Mutating a nanobody against a DUF1450 domain-containing protein

The starting design was a nanobody (VHH) modelled against a DUF1450 domain-containing protein from Mycoplasmatota, possibly just one domain of it.

Target sequence: MNEFKVCDICDAVNSESLIKRLKEIDVEAKIVVGCQGFCGIGATKPFVIVNGIPAIADTENEVIEKVKEMLNK

Starting nanobody: QVQLQESGGGLVQAGGSLRLSCAVSGSSGIIFYDGWYRQAPGKQREFVASIFSDGSTDYRDSVKGRFTISRDNAKNTVYLQMNSLKPEDTAVYYCNAIIYDDDDYGYARDYWGQGTQVTVSS

Computed backbone of the complex, before any changes:
């Protein structure tokens, strides 16, 4: 069972867009929204935590591609 | 504890309408996201419609113009109005919500309902 952690308060993260796209990848994944402890990363770059491992890139599209690669999709 | 309960399913003829409800109990927290998903026998669960706390909505293309998601914050209830129903809409419909809980110090977690059957006969 995959788990995605999504920041909802980070300047560089669009949580609504990410959640929609993450659910397209795995509809049954657990989603946790919150960003304590990652403020430095999320100030400048979009990211999502995939099964405890950060997927970070310069754009949301690149983050989504990294997520797919990490899940072998 | 947090529970989601779907209701409003049933048997309806093609072209008919149903309104599904998803009532949230066991939480006083803000609902960040509500979504409706559906699963027909032998198929994967698929997205139908969603609404975020800011009111933004999204729909599966095949239901746009026929289905409308809405939320009544006073009742902690999300609705899916389903019009012009087709036999291919037959499925178990599941409510999904991402909810801030008082216990989680500003985190929101996702929950699923048990599902309600919708059957559309031709």
């Amino acid at each position: 069972m995959n788990e995605f952690k999504v920041c909802d308060i980070c300047d560089a993260v669009n949580s609504e867009s990410l959640i929609k796209r993450l659910k397209e990848i795995d509809v049954e994944a657990k989603i946790v929204v919150g960003c304590q402890g990652f403020c430095g990363i999320g100030a400048t770059k979009p990211f999502v935590i995939v099964n405890g491992i950060p997927a970070i890139a310069d754009t949301e599209n690149e983050v989504i591609e990294k997520v797919k690669e990490m899940l072998n999709k | 504890q947090v529970q989601l309960q779907e209701s409003g399913g049933g048997l309806v003829q093609a072209g008919g309408s149903l309104r599904l409800s998803c009532a949230v109990s066991g939480s006083s927290g803000i609902i960040f996201y509500d979504g409706w998903y559906r699963q027909a026998p032998g198929k994967q669960r698929e997205f139908v419609a969603s609404i975020f706390s800011d009111g933004s909505t999204d729909y599966r293309d095949s239901v746009k113009g026929r289905f409308t998601i809405s939320r009544d914050n006073a009742k902690n209830t999300v609705y899916l109005q389903m019009n012009s129903l087709k036999p291919e809409d037959t499925a178990v419909y599941y409510c999904n919500a991402i909810i801030y809980d008082d216990d989680d110090y500003g985190y929101a977690r996702d929950y699923w309902g048990q599902g309600t059957q919708v059957t559309v006969s031709s």

The structures, and every call on whether binding rose, fell or held, came from computation rather than measurement. Numbering is sequential along each chain, with no antibody scheme applied.

CDR3 lay along a target strand, with binder A108 and D110 making backbone-to-backbone hydrogen bonds to target V33 and I31. Binder Y100 hydrogen-bonded to target D8, and binder Y107 rested on target G34. On the target's helix, I19 was surrounded by binder F32, Y33, F52 and I98, while target E16, K20 and K23 met binder S56, D58 and N96, respectively. Framework residues Y37 and W112 covered target V27. Each round mutated the best design so far, called the parent.

1. With F52->K + S56->Y, the modelled complex seemed far more loosely bound. In CDR2, F52 had packed against target E16 and I19, and S56 had hydrogen-bonded to that glutamate. The variant could not be placed reliably. Lysine might complement the acid, but it is a poor substitute for a ring against isoleucine. That loss may have mattered, though the two mutations were not separated.

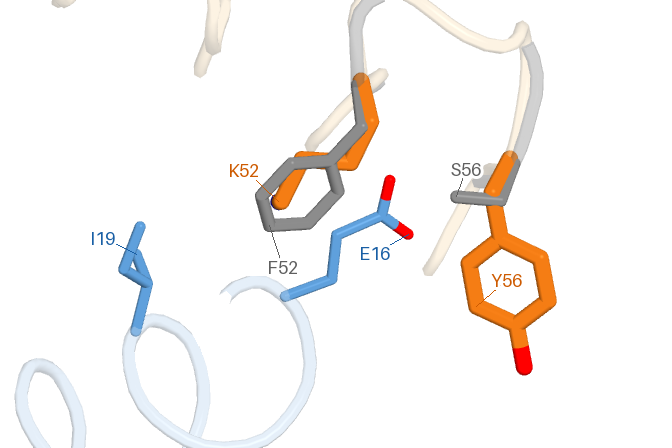
F52->K + S56->Y laid onto the parent's pose near target E16 and I19, with old side chains gray, new ones orange and target residues blue. Only one of the repeated predictions is pictured each time, with dashes for its possible hydrogen bonds; a bond that most other predictions lack is treated as absent in the text.

2. As a result of Y33->F + Y107->E, predicted affinity fell sharply. Y33 in CDR1 had leaned on target I19 and K23, and Y107 in CDR3 on target G34. One mutation removed only a hydroxyl, while the other traded an aromatic ring for a charge. The second was the bigger chemical change, but with no dependable pose, neither could be singled out.

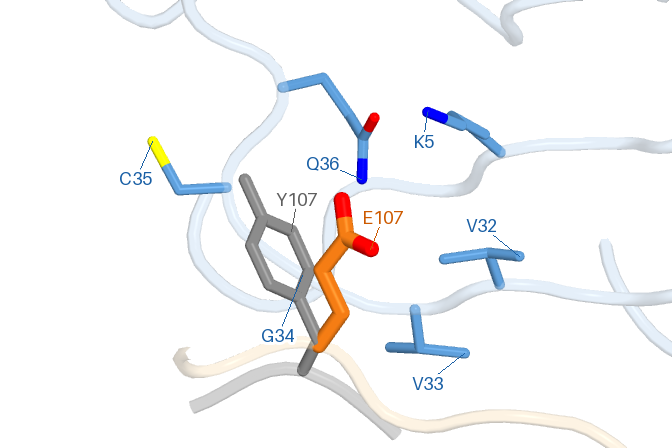
Y107->E beside target K5 and the stretch from V32 to Q36.

3. T57->I + R109->H in the binder was expected to raise affinity for the target. Position 57 in CDR2 had no lasting target contact either way. In CDR3, R109 had only grazed target I31 and V32, whereas histidine settled against V32. A compact ring plausibly suited that valine better than a long, charged chain, although an indirect effect of I57 remained possible. Both mutations were carried forward.

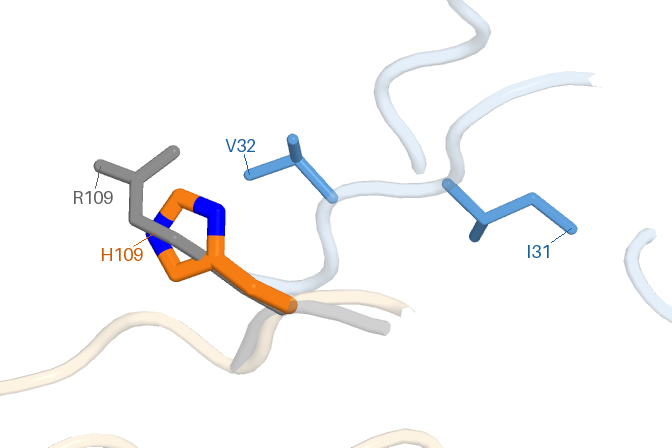
R109->H next to target I31 and V32.

4. With D110->N, the complex seemed less tightly bound in the prediction. This CDR3 residue kept its backbone pairing and packing with target I31 and gained a hydrogen bond to the backbone of target A29, but lost a salt bridge to target K23. Since the two side chains are nearly the same size, the missing charge was the likeliest cause in this parent.

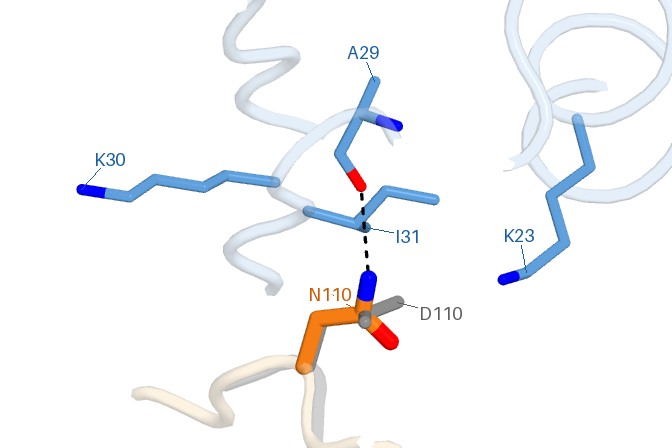
D110->N among target K23, A29, K30 and I31.

5. Following F32->W + D34->V + D103->E, computed affinity increased. In CDR1, F32 had covered target I19 and V33, and tryptophan kept both while reaching target S15 and E16. Binder positions 34 in CDR1 and 103 in CDR3 had no consistent contact before or after, and binder F52 lost its packing against target I19. The broader ring was the most visible explanation, but it was never tested alone. The triple mutant became the parent.

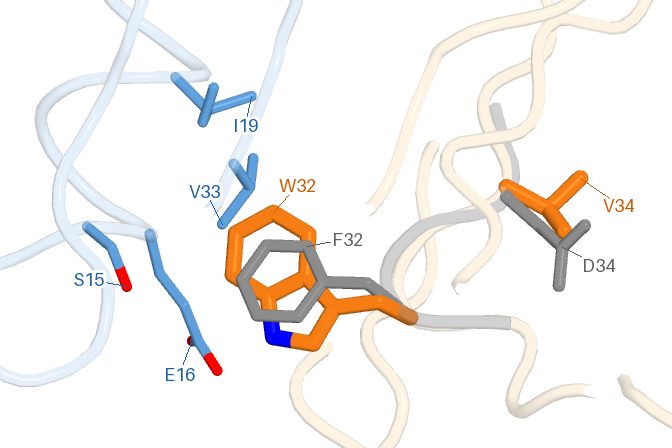
F32->W + D34->V with target S15, E16, I19 and V33.

6. D54->I + N96->H + Y107->G was expected to lower affinity substantially, and no credible pose emerged. In CDR2, D54 had sat near the like charge of target E16. In CDR3, N96 had hydrogen-bonded to target K23, while Y107 had spread over target V32, G34 and C35 and hydrogen-bonded to the C35 backbone. Stripping away that ring or disturbing the lysine's partner may have outweighed any relief from removing the acid.

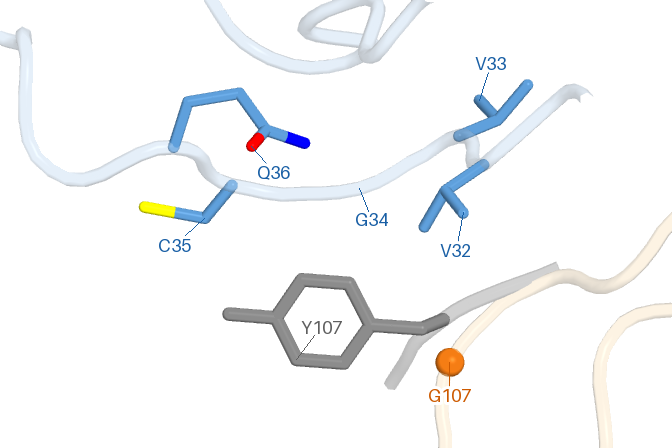
Y107->G laid onto the parent's pose, alongside target V32 through Q36.

7. With D54->T, the modelled complex seemed more tightly bound. Aspartate had put a negative charge close to target E16, and threonine formed a hydrogen bond to that glutamate instead. This mutation came alone, so the gain belonged to it, most likely because a repulsion gave way to a favorable polar contact. T54 joined the parent.

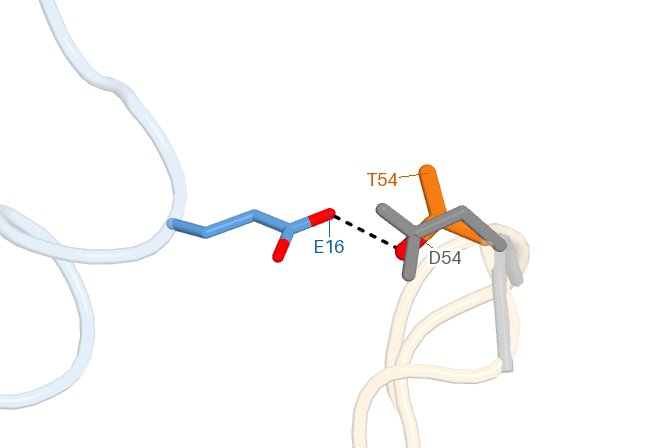
D54->T facing target E16.

8. As a result of Y33->V + F52->L, predicted affinity dropped steeply. Binder Y33 had rested against target K23, and binder F52 against target E16 and K20. Flat rings can pack along the carbon stems of such charged residues, and the smaller aliphatic replacements perhaps could not cover them. The variant's placement was too uncertain to check this.

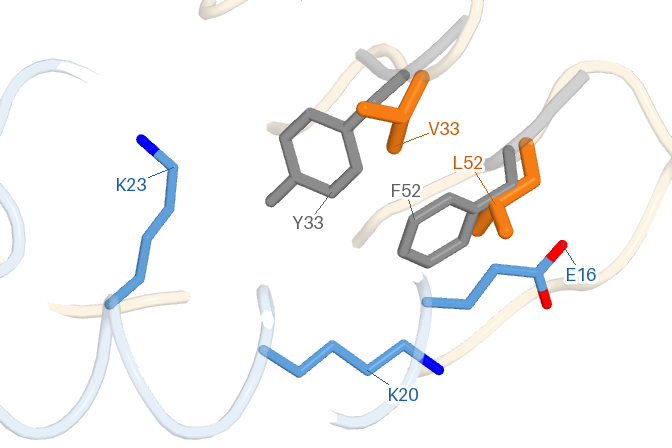
Y33->V + F52->L near target E16, K20 and K23.

9. H109->E in the binder was expected to lower affinity for the target. Histidine had packed against target V32, while glutamate merely brushed target K30, I31 and V32. No salt bridge to the lysine appeared. As with the original arginine, a flexible, charged side chain seemed a poor partner for the valine.

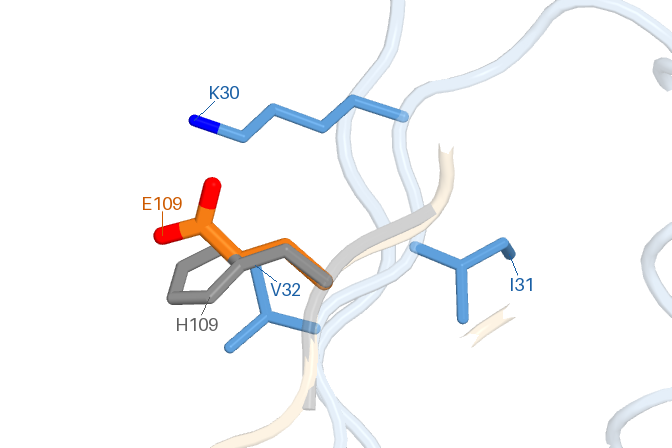
H109->E beside target K30, I31 and V32.

10. With F52->Y + D58->G + A108->P, the predicted complex seemed much looser and had no trustworthy pose. In CDR2, F52 had covered target E16 and K20, and D58 had both packed against and salt-bridged to that lysine. In CDR3, A108 had paired with the backbone of target V33. Glycine cannot make the salt bridge, and proline lacks the amide hydrogen used in strand pairing, so there were several possible causes.

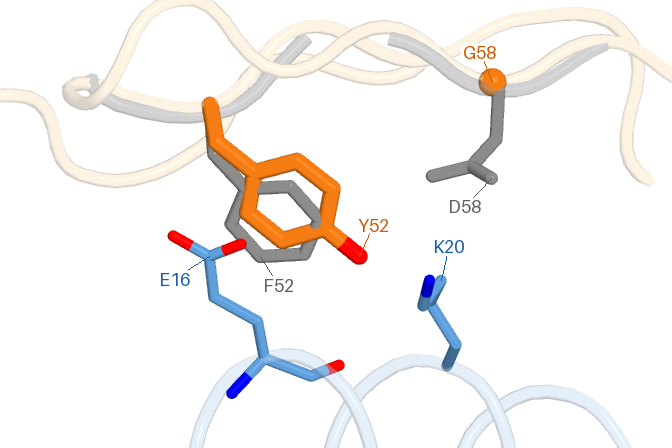
F52->Y + D58->G laid onto the parent's pose at target E16 and K20.

11. As a result of H109->S, computed affinity decreased. Serine only skimmed target I31 and V32, and binder Y107 also lost its packing against that valine. Serine is uncharged, so charge alone could not account for the weaker variants at this position. It was probably too small to supply the surface that histidine had offered.

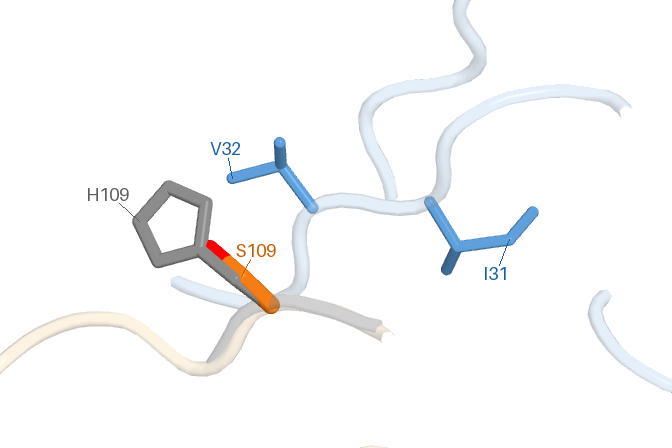
H109->S with target I31 and V32.

12. Y33->N + S56->G + D58->S was expected to weaken binding greatly, and left the binding mode unresolved. Binder S56 had only glancing contact with target E16 in this parent. Losing the Y33 ring against target K23 or the D58 salt bridge to target K20 therefore looked more serious, though glycine might also have loosened CDR2.

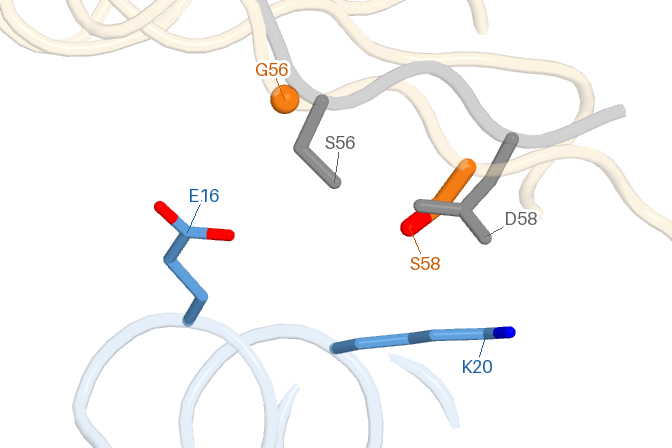
S56->G + D58->S near target E16 and K20.

13. With Y33->R + D110->R, the modelled complex seemed far more weakly held. Binder Y33 had contacted target K23, while binder D110 had packed against target K30 and I31 and hydrogen-bonded to the I31 backbone. Its earlier salt bridge was not seen in this parent. Two arginines near two target lysines suggested repulsion or crowding, but there was no reliable pose to confirm either.

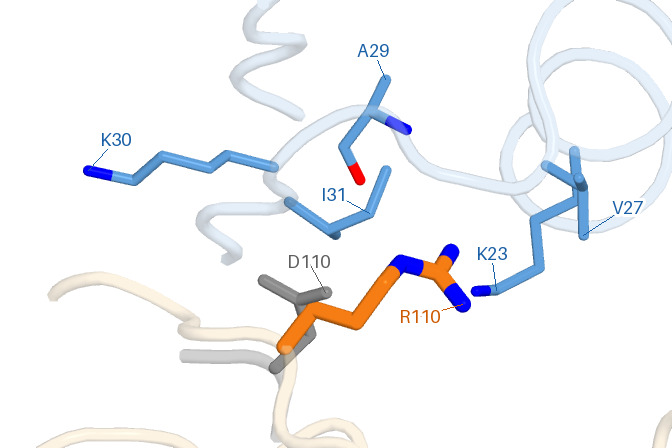
D110->R laid onto the parent's pose, among target K23, V27, A29, K30 and I31.

14. After F52->Y alone, predicted affinity decreased by a large margin. Tyrosine still packed against target E16 and gained a hydrogen bond to its backbone, but the packing against target K20 was gone. Accommodating the hydroxyl may have pulled the ring out of position, at a cost the new bond did not repay. This mutation could have sufficed to sink round 10, which left the effects of its two companions unknown.

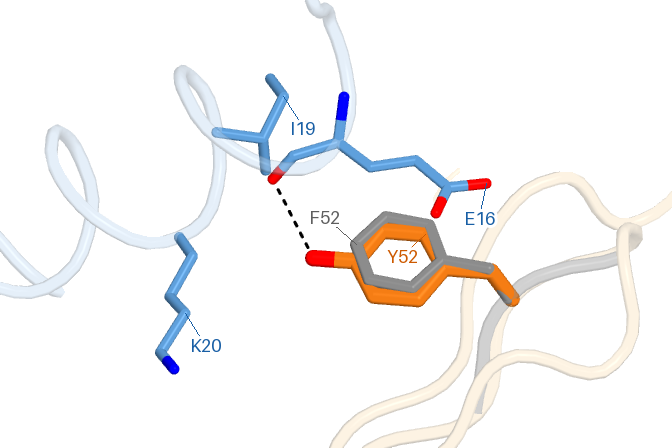
F52->Y against target E16, I19 and K20.

15. N96->R + Y100->L + D110->L in the binder was expected to reduce affinity severely. These CDR3 residues had hydrogen-bonded to target K23, D8 and the I31 backbone, respectively. Leucine side chains cannot make such bonds, and arginine would bring a positive charge toward the lysine. No convincing pose was found, and the damage could not be divided among the three.

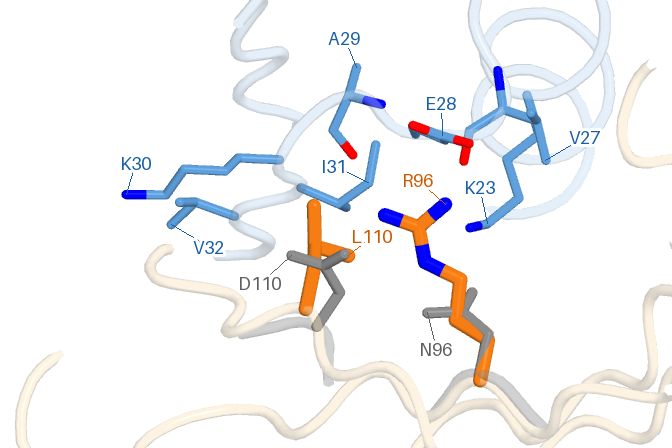
N96->R + D110->L laid onto the parent's pose, by target K23 and V27 through V32.

16. With H109->Y, the predicted complex seemed about as tightly bound as before. Tyrosine packed against target V32 as histidine had, although binder Y107 lost its own contact with that valine. The same loss had accompanied serine, so the difference between those variants probably lay in whether residue 109 itself covered the valine. The parent kept histidine.

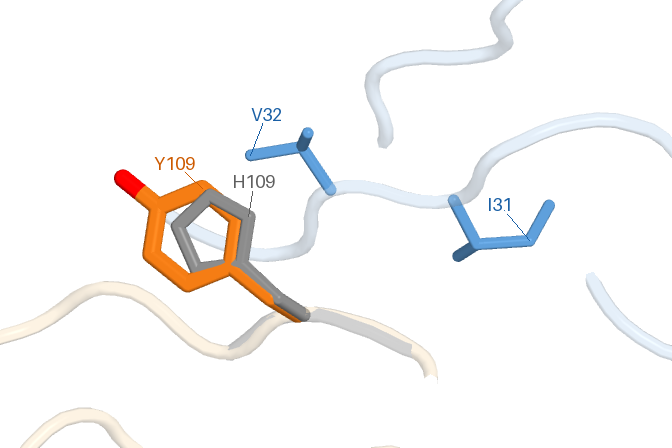
H109->Y alongside target I31 and V32.

The best design overall was the one from round 7, carrying F32->W + D34->V + D54->T + T57->I + D103->E + R109->H. It was predicted to bind far better than the start, and its interface was modelled with confidence.

Final nanobody: QVQLQESGGGLVQAGGSLRLSCAVSGSSGIIWYVGWYRQAPGKQREFVASIFSTGSIDYRDSVKGRFTISRDNAKNTVYLQMNSLKPEDTAVYYCNAIIYDDEDYGYAHDYWGQGTQVTVSS

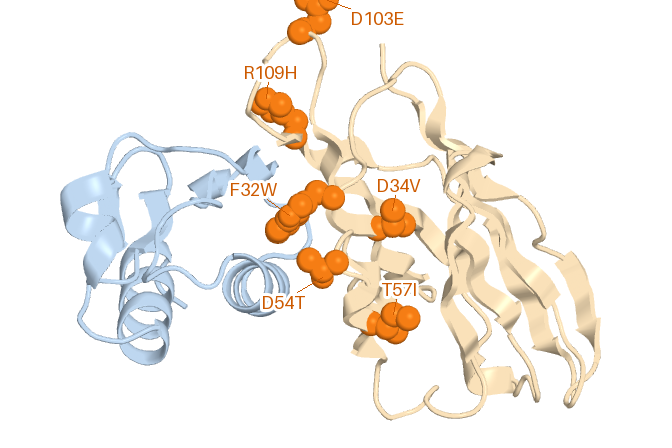
The whole final complex, with the target pale blue, the binder pale orange and side chains that differ from the start as orange spheres.

Along the target's helix, the predictions favored aromatic packing bordered by well-matched polar groups. Binder W32 covered target S15, E16, I19 and the strand residue V33, binder I98 bridged target I19 and I31, and binder Y33 lay against target K23. Position 52 did best as phenylalanine against target E16 and K20, where even an added hydroxyl was costly. Position 54 did better with a neutral hydrogen-bonding residue than with an acid facing target E16. Binder D58 and N96 partnered target K20 and K23, though neither was mutated alone.

Along the target's strand, the favored design kept backbone pairing through binder A108 and D110, with aspartate preferred to asparagine, and a histidine or tyrosine ring at 109 over target V32. Binder Y100 and Y107 reached the target's loops, while the unmutated Y37 and W112 covered target V27. The predictions argued against small or flexible, charged residues at 109. Less directly, since the evidence came from combined mutations, they also argued against shrinking the interface aromatics or placing arginines beside the target's lysines.